The target is TsaE, a tRNA threonylcarbamoyladenosine biosynthesis protein from Maricaulaceae: MRAGKGLPLPAALHTLLLTVRLRALLAVMNEHTIPIDGPDATRRLGQSLAGLAQPGDIILLSGGLGAGKTTLARAFISRICGVTDVPSPTYTLVQSYLATAGFDVLHADLYRVEDPEELIELGLEEAAETSVLLIEWPDRLDTDLGADRLEIALAFDGRDGQDQTRIARLVAHGSWGARLAGFTL

The starting design is a 64-residue minibinder: MPRPYQYQVVIFYDRSGDKKRRRYQVIVYLSDDGDDKPREFVRDVTRKEVSSVLREARRRFRAA

Predicted complex (target, then binder):
């Protein structure tokens, strides 16, 4: 008696594999790669994103030292708040600003956060309901904040041998996908 | 000339000493062209007090 022909794959496994593949394809479609030629381009990116931002948005800024995170954040805040001077006090954890449209904009720099439990008492989750959150060094978060968020990674692009070229990779989540449709600098 | 106050609520924390007893400062800066020093409000708080004091500070200075 021959051993039976292979058993069919369970329908649940096929559905799971298709679901995982569909999610991967959608994630790629929500990514934007923007070449950054100098600090003025970084500032223009921040200003353009400020024009798209809405209360309840969470914007995560990652990248190493010198990649332009703070340059982008200051340009964003200056545009959305209508200010020309954004102070940078030593050891700042969270700064809150008033946008010209009347909502709060929070700028958090988590570089110095040692204990993720500190983040609970900052009230970032509560503030996110009515504010725009800009978060530098988001790796210090131990949970995902919000389904509607924009992730921005700034890096030097070394793929073509040019160490001076910077690149911004934008990953849109939730409503940001539609807001970045056709986005250009 | 009108001077609309652009205000910031800033939180610092002291990293010295015992992490469980860490203190935070909630400071309001009134932003103008001449001086970035704190102007109106400094509160030294525990971690559990940060969110409520931050809301109080924002409410107090949004109407300025």
């Amino acid at each position: 008696m021959r051993a039976g022909k292979g058993l069919p794959l369970p329908a649940a496994l096929h559905t799971l594999l298709l679901t995982v593949r569909l999610r991967a394809l959608l994630a790629v479609m929500n990514e934007h790669t923007i070449p950054i030629d100098g600090p003025d381009a970084t500032r223009r990116l921040g200003q353009s994103l400020a024009g798209l931002a809405q209360p309840g948005d969470i914007i995560l800024l990652s990248g190493g030292l010198g990649a332009g995170k703070t340059t982008l954040a200051r340009a964003f805040i200056s545009r959305i708040c209508g200010v020309t001077d954004v102070p940078s006090p030593t050891y700042t954890l969270v700064q809150s600003y008033l946008a010209t449209a009347g909502f709060d904009v929070l700028h958090a720099d988590l570089y110095r956060v040692e204990d993720p439990e500190e983040l609970i008492e900052l009230g970032l989750e509560e503030a996110a309901e009515t504010s725009v959150l800009l978060i530098e060094w988001p790796d210090r978060l131990d949970t995902d904040l919000g389904a509607d968020r924009l992730e921005i990674a700034l890096a030097f692009d070394g793929r073509d041998g040019q160490d001076q070229t910077r690149i911004a990779r934008l990953v849109a989540h939730g409503s940001w996908g539609a807001r970045l449709a056709g986005f250009t600098l | 000339m009108p001077r609309p106050y652009q205000y910031q609520v800033v939180i610092f924390y002291d990293r010295s000493g015992d992490k469980k007893r860490r203190r935070y400062q909630v400071i309001v800066y009134l932003s103008d062209d001449g001086d970035d020093k704190p102007r109106e409000f400094v509160r030294d708080v525990t971690r559990k007090e940060v969110s409520s004091v931050l809301r109080e500070a924002r409410r107090r200075f949004r109407a300025a």

The site includes a target strand running from Leu93 to Leu98, the loops around Val83, Tyr91 and Arg112, and a helical stretch where Leu122 sits among glutamates. All the structures and binding effects here come from computation rather than measurement.

## Round 1: Three arginines

Is there any binding benefit from R22Y, R58W and R62E? None: they are a predicted liability. They remove positive charge from a binder loop and the helix. Neither the start nor the variant has a reliable pose on the target, so contacts can't explain the loss.

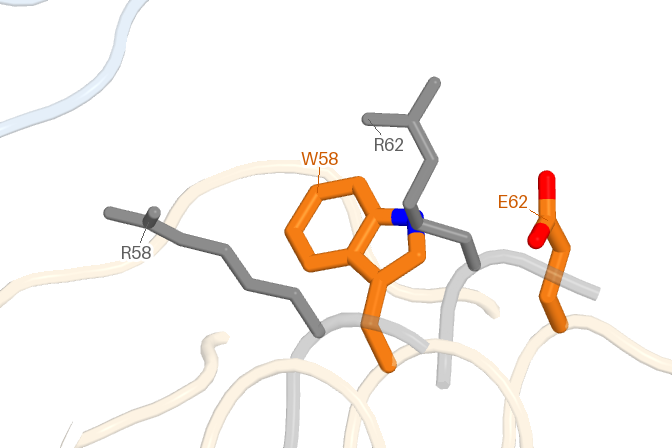
R58W and R62E with the old binder laid onto the new pose, old side chains gray and new ones orange; target residues, blue in close-ups, are too distant to draw here. Throughout, dashed lines are the polar contacts of just the one model drawn; some don't hold up in repeat predictions, and the text doesn't count them.

## Round 2: Strand, loops and helix

Do Q8E, R15V, D36N and R58H strengthen binding? No, predicted binding gets weaker. The mutations span the first strand, two loops and the helix, and the binder's position remains too uncertain to interpret. The start is still the working design.

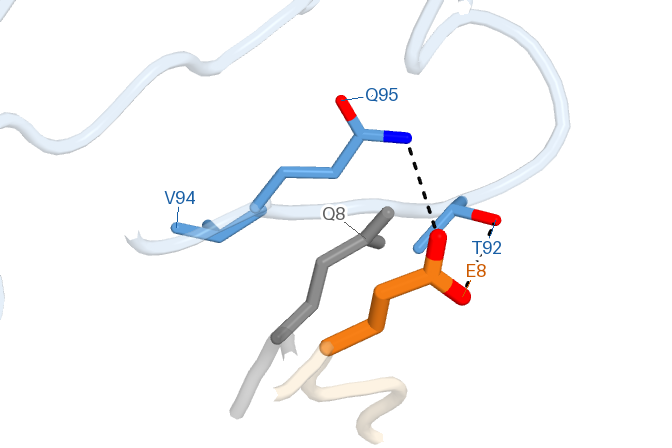
Q8E near target Thr92, Val94 and Gln95, with the old binder laid onto the new pose.

## Round 3: Position 29

What's the verdict on Y29L? Unfavorable, with weaker predicted binding. Leucine replaces an aromatic ring in the second strand, but with no dependable pose the cause is unclear.

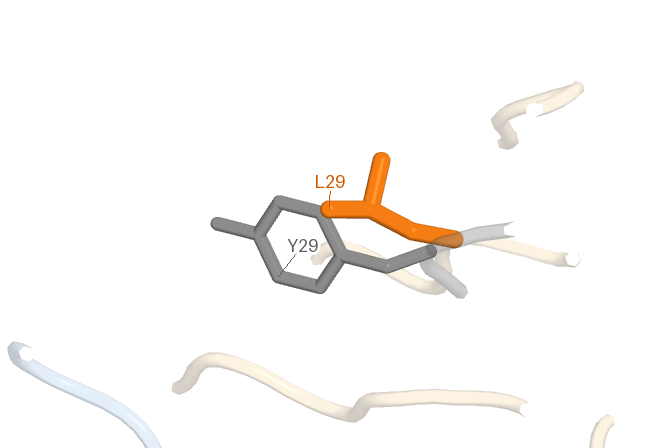
Y29L with the old binder laid onto the new pose and no target residue close enough to draw.

## Round 4: Positions 11 to 13

Do I11V, F12E and Y13L bring any benefit? Yes, a predicted one, and this becomes the working design.

A credible pose now appears. In the binder's first strand, Val11 forms backbone hydrogen bonds with target Leu93 and Val94 and rests against Val94, the way neighboring strands pair in a sheet. Glu12 and Leu13 only graze the area around target Tyr91. Smaller side chains may let the backbones meet, though the credit belongs to the trio.

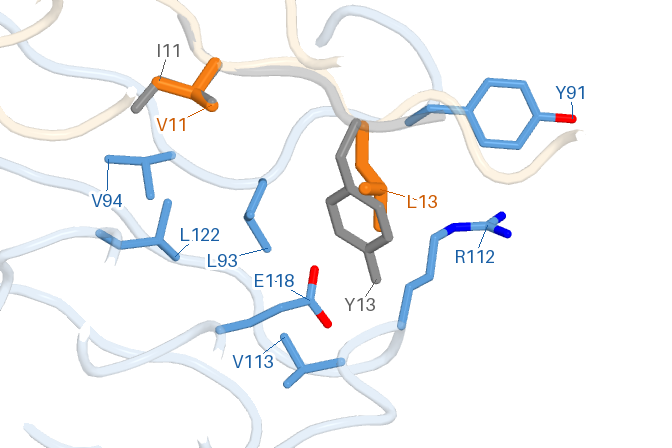
I11V and Y13L beside target Tyr91, Leu93, Val94 and Leu122.

## Round 5: First strand and helix

Do Q6N, Y7F, V11I and R47A tighten the interaction? No, it is predicted to weaken, and the pose becomes uncertain again.

Before the change, Gln6 touches target Val83, Tyr7 lies against Leu98 and hydrogen-bonds to Asp104, and Val11 pairs with the target strand. On the helix, Arg47 forms salt bridges with target Asp115 and Glu117, which alanine cannot do. Any of these could matter.

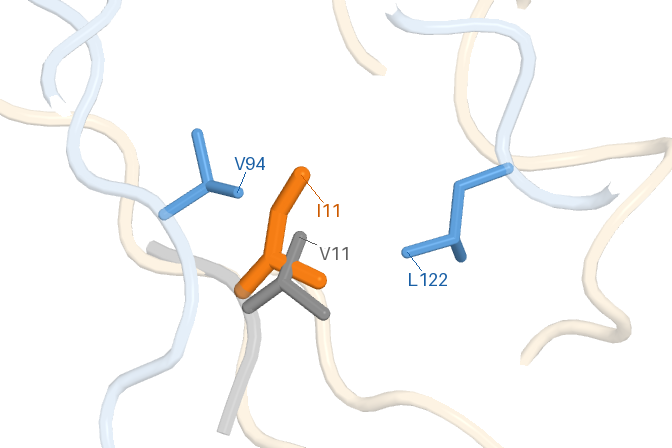
V11I next to target Val94 and Leu122.

## Round 6: Along the helix

How do S51G, L54F and R55K fare? Favorably: predicted binding is stronger, and all three are kept.

Leu54 only brushed target Leu122, whereas Phe54 settles against Val94 and Ser96, plausibly because its broad ring covers more of the strand. Gly51 stays marginal, like the serine, and Lys55 preserves the salt bridge to target Glu126. Elsewhere, binder Val11 gains contact with Leu122, Glu12 with Tyr91, and Arg58 with Ser96.

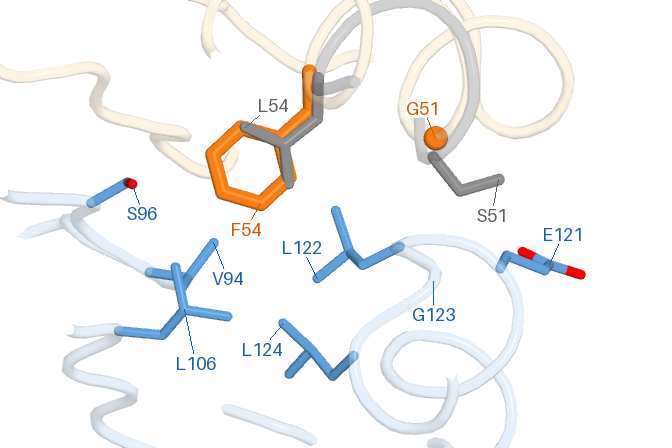
L54F and S51G with target Val94, Ser96, Glu121 and Leu122.

## Round 7: Positions 9, 13 and 62

Is anything gained from V9K, L13S and R62N? No, they are a large predicted liability, leaving no reliable pose.

In the working design, the backbones of Val9 and Leu13 bond to target Ser96 and Tyr91, while Arg62 forms a salt bridge with Asp104 and a hydrogen bond to the Gly102 backbone. Polar replacements may suit the paired strand poorly, and asparagine lacks the charge to pair with aspartate.

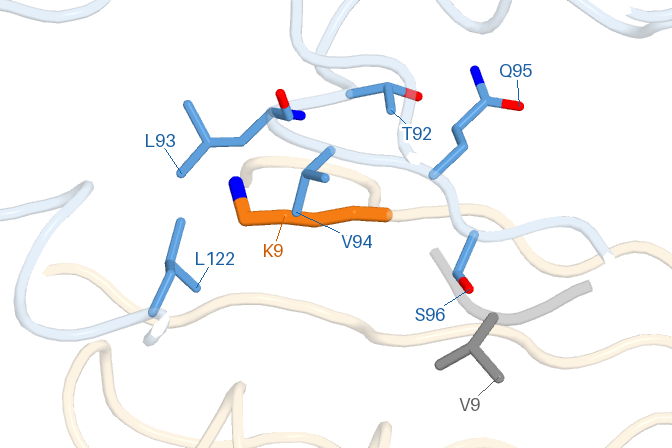
V9K near target Val94, Gln95 and Ser96, with the variant laid onto the earlier design's pose.

## Round 8: Positions 13, 47 and 58

Do L13Y, R47I and R58H strengthen binding? No, the modelled binding is weaker.

Tyr13 actually adds contacts, lying against target Leu93 and Arg112 and hydrogen-bonding to the backbone of Arg112 and Val113. But Ile47 gives up salt bridges to Asp115 and Glu121, and His58 hydrogen-bonds to Ser96 while losing the bridge to Asp104. Val11 also leaves target Leu122. The lost charge pairs may outweigh what tyrosine adds.

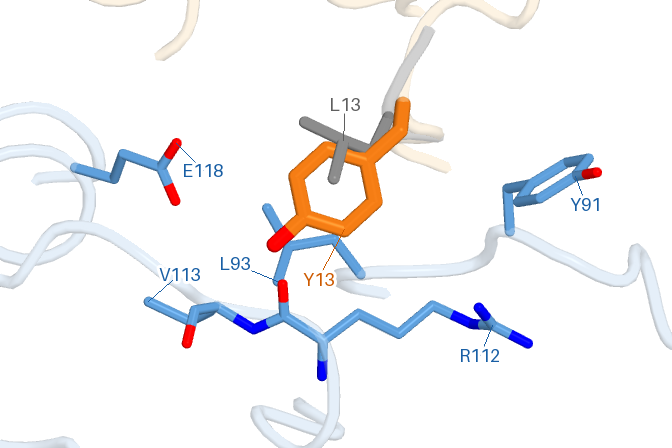
L13Y among target Tyr91, Leu93, Arg112, Val113 and Glu118.

## Round 9: Positions 11, 12 and 58

What's the verdict on V11I, E12F and R58T? Unfavorable: binding is expected to weaken.

Ile11 keeps the backbone pairing but trades side-chain contact with target Leu122 for Leu93. Phe12 shifts from Tyr91 to Pro89 and Thr92. Short, neutral Thr58 hardly reaches Asp104, so arginine's salt bridge disappears along with its Ser96 contact.

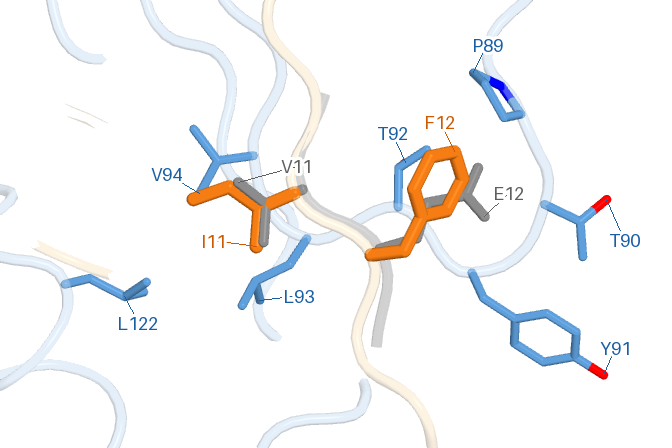
V11I and E12F near target Pro89, Tyr91, Leu93, Val94 and Leu122.

## Round 10: Positions 8, 47 and 58

Any benefit from Q8A, R47A and R58Q? None, the prediction is a loss.

Gln8 both rests on and hydrogen-bonds to target Tyr97, while Ala8 offers only a backbone bond to Ser96. Ala47 and Gln58 forfeit the arginines' salt bridges, though Gln58 hydrogen-bonds to Ser96. Binder residues 7, 11 and 12 also lose packing. The result is consistent with this acidic surface preferring positive partners.

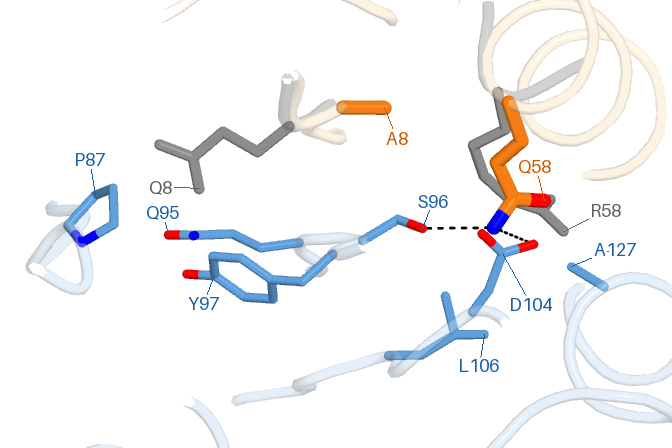
R58Q and Q8A with target Gln95, Ser96, Tyr97 and Asp104.

## Round 11: Loops and helix

Do Q6N, D36K, V45L and F61A improve binding? Yes, they are predicted to strengthen it, and they join the working design.

Asn6 touches target Val83 just as glutamine did. Lys36 reaches Pro87, where aspartate had no lasting contact, and a positive charge may sit better near target Asp85. Positions 45 and 61 remain off the interface. Binder Leu13 and Arg22 now engage target Arg112, and Glu12 meets Thr92, while Tyr7 loses Leu98.

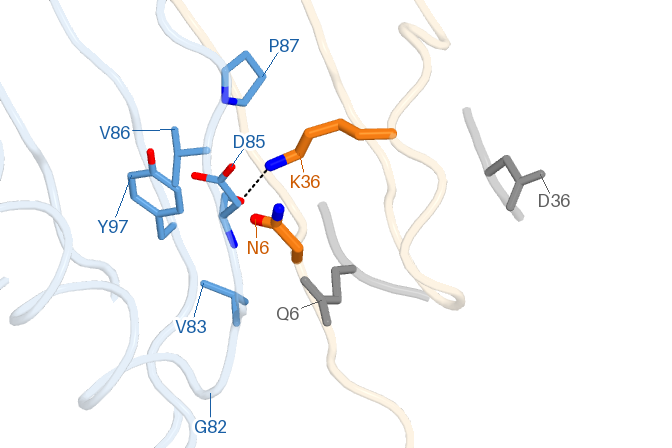
Q6N and D36K near target Val83, Asp85 and Pro87.

## Round 12: Position 31

How does S31L turn out? Favorably, with stronger predicted binding, so it is carried forward.

This loop serine made no steady contact. Leucine nestles against target Val83, Pro87 and Tyr97, a hydrophobic patch that suits its nonpolar side chain. Neighboring Asp32 also gains contact with Val83 and hydrogen bonds to Thr84, although Glu12 loses Thr92. As the only mutation, S31L earns the credit, probably by covering that patch and settling the loop.

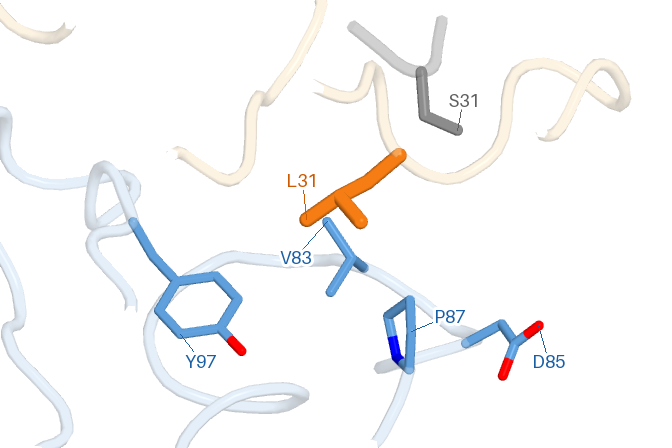
S31L with target Val83, Asp85, Pro87 and Tyr97.

## Round 13: Positions 8, 9 and 11

Does binding benefit from Q8D, V9A and V11F? No, the predicted penalty is large, and no dependable pose remains.

All three sit in the paired strand. Gln8 was hydrogen-bonding to target Gln95 and Tyr97, Val9 to Ser96, and Val11 to Leu93 and Val94. Aspartate is shorter than glutamine, alanine favors strands less than valine, and phenylalanine may crowd the space by Leu122. Their effects can't be separated.

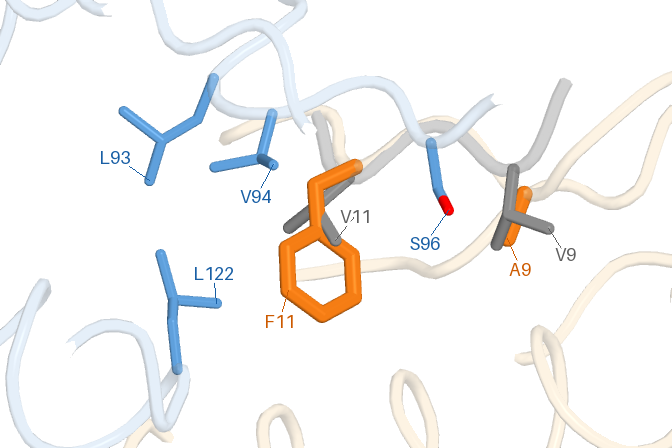
V11F and V9A beside target Leu93, Val94, Ser96 and Leu122.

## Round 14: Positions 7, 9 and 50

Do Y7F, V9I and V50A strengthen binding? Yes, in the prediction, and this becomes the working design.

Phe7 only skims the target, as tyrosine now does. Ile9, branched like valine, keeps the backbone bond to Ser96, and Ala50 draws back from Leu122. Binder Arg47 gains a salt bridge to Glu114 but loses packing with Glu117, as Arg22 does with Glu118. These contacts don't clearly explain the gain.

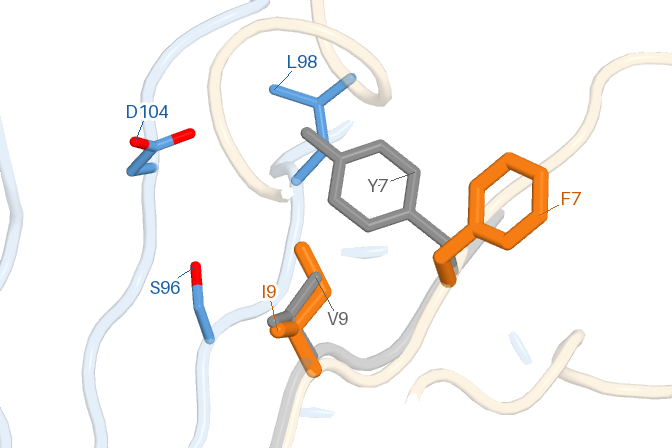
V9I and Y7F near target Ser96, Leu98 and Asp104.

## Round 15: Position 24

And the verdict on Y24N? Unfavorable: weaker predicted binding.

From the second strand, Tyr24 lies against target Leu93 and Glu118 and hydrogen-bonds to Glu118. Asparagine holds neither, probably because it lacks the ring's reach and surface. Binder Leu13 and Arg15 pick up Glu118, but Arg15 loses Tyr91, and Arg22 loses its Arg112 hydrogen bond and its packing with Glu114.

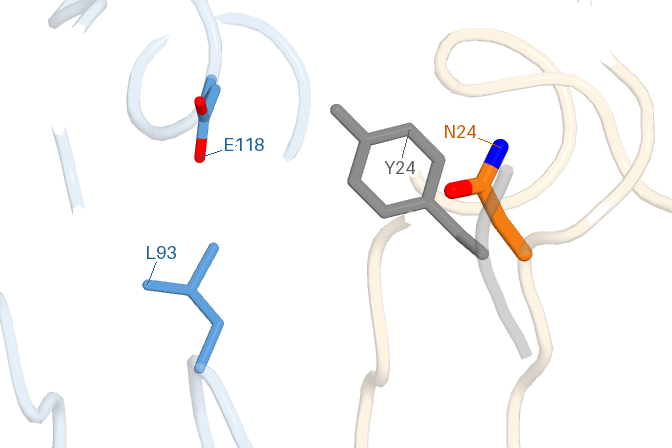
Y24N with target Leu93 and Glu118.

## What this target wants

The best design comes from round 14, with a confidently modelled interface and far better predicted binding than the start: MPRPYNFQIVVELDRSGDKKRRRYQVIVYLLDDGDKKPREFVRDLTRKEAGSVFKEARRRARAA

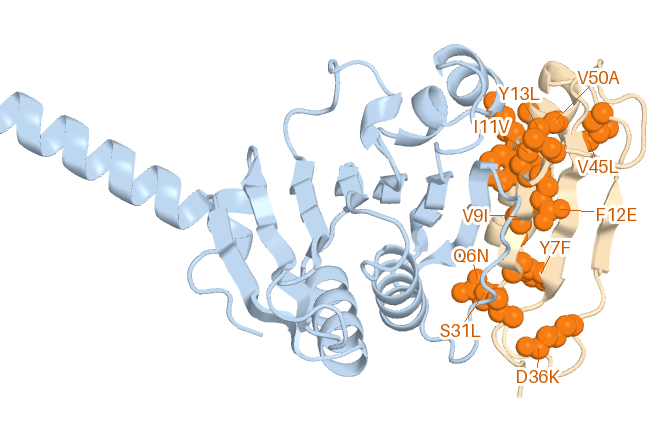
The final complex, with the target pale blue, the binder pale orange and side chains that differ from the start as orange spheres.

The predictions favor a binder strand paired with target Leu93 to Ser96, carrying valine or isoleucine at 9, valine at 11 and leucine at 13. Gln8 adds hydrogen bonds to target Gln95 and Tyr97, and Phe54 covers Val94 and Ser96 from the helix.

The clearest evidence, from single mutations, favors hydrophobic leucine at binder position 31, against target Val83, Pro87 and Tyr97, and tyrosine at 24, spanning Leu93 and Glu118.

Around these, the models favor positive side chains facing the target's acids: Arg22 with Glu114 and Glu118, Lys36 with Asp85, Arg47 with Glu114 and Asp115, and Arg58 and Arg62 with Asp104.

They argue against neutralizing Arg47 or Arg58, enlarging Val11, shortening Gln8, or putting lysine or alanine at 9 or serine at 13. Those changes were only tried alongside others, so each warning is an inference.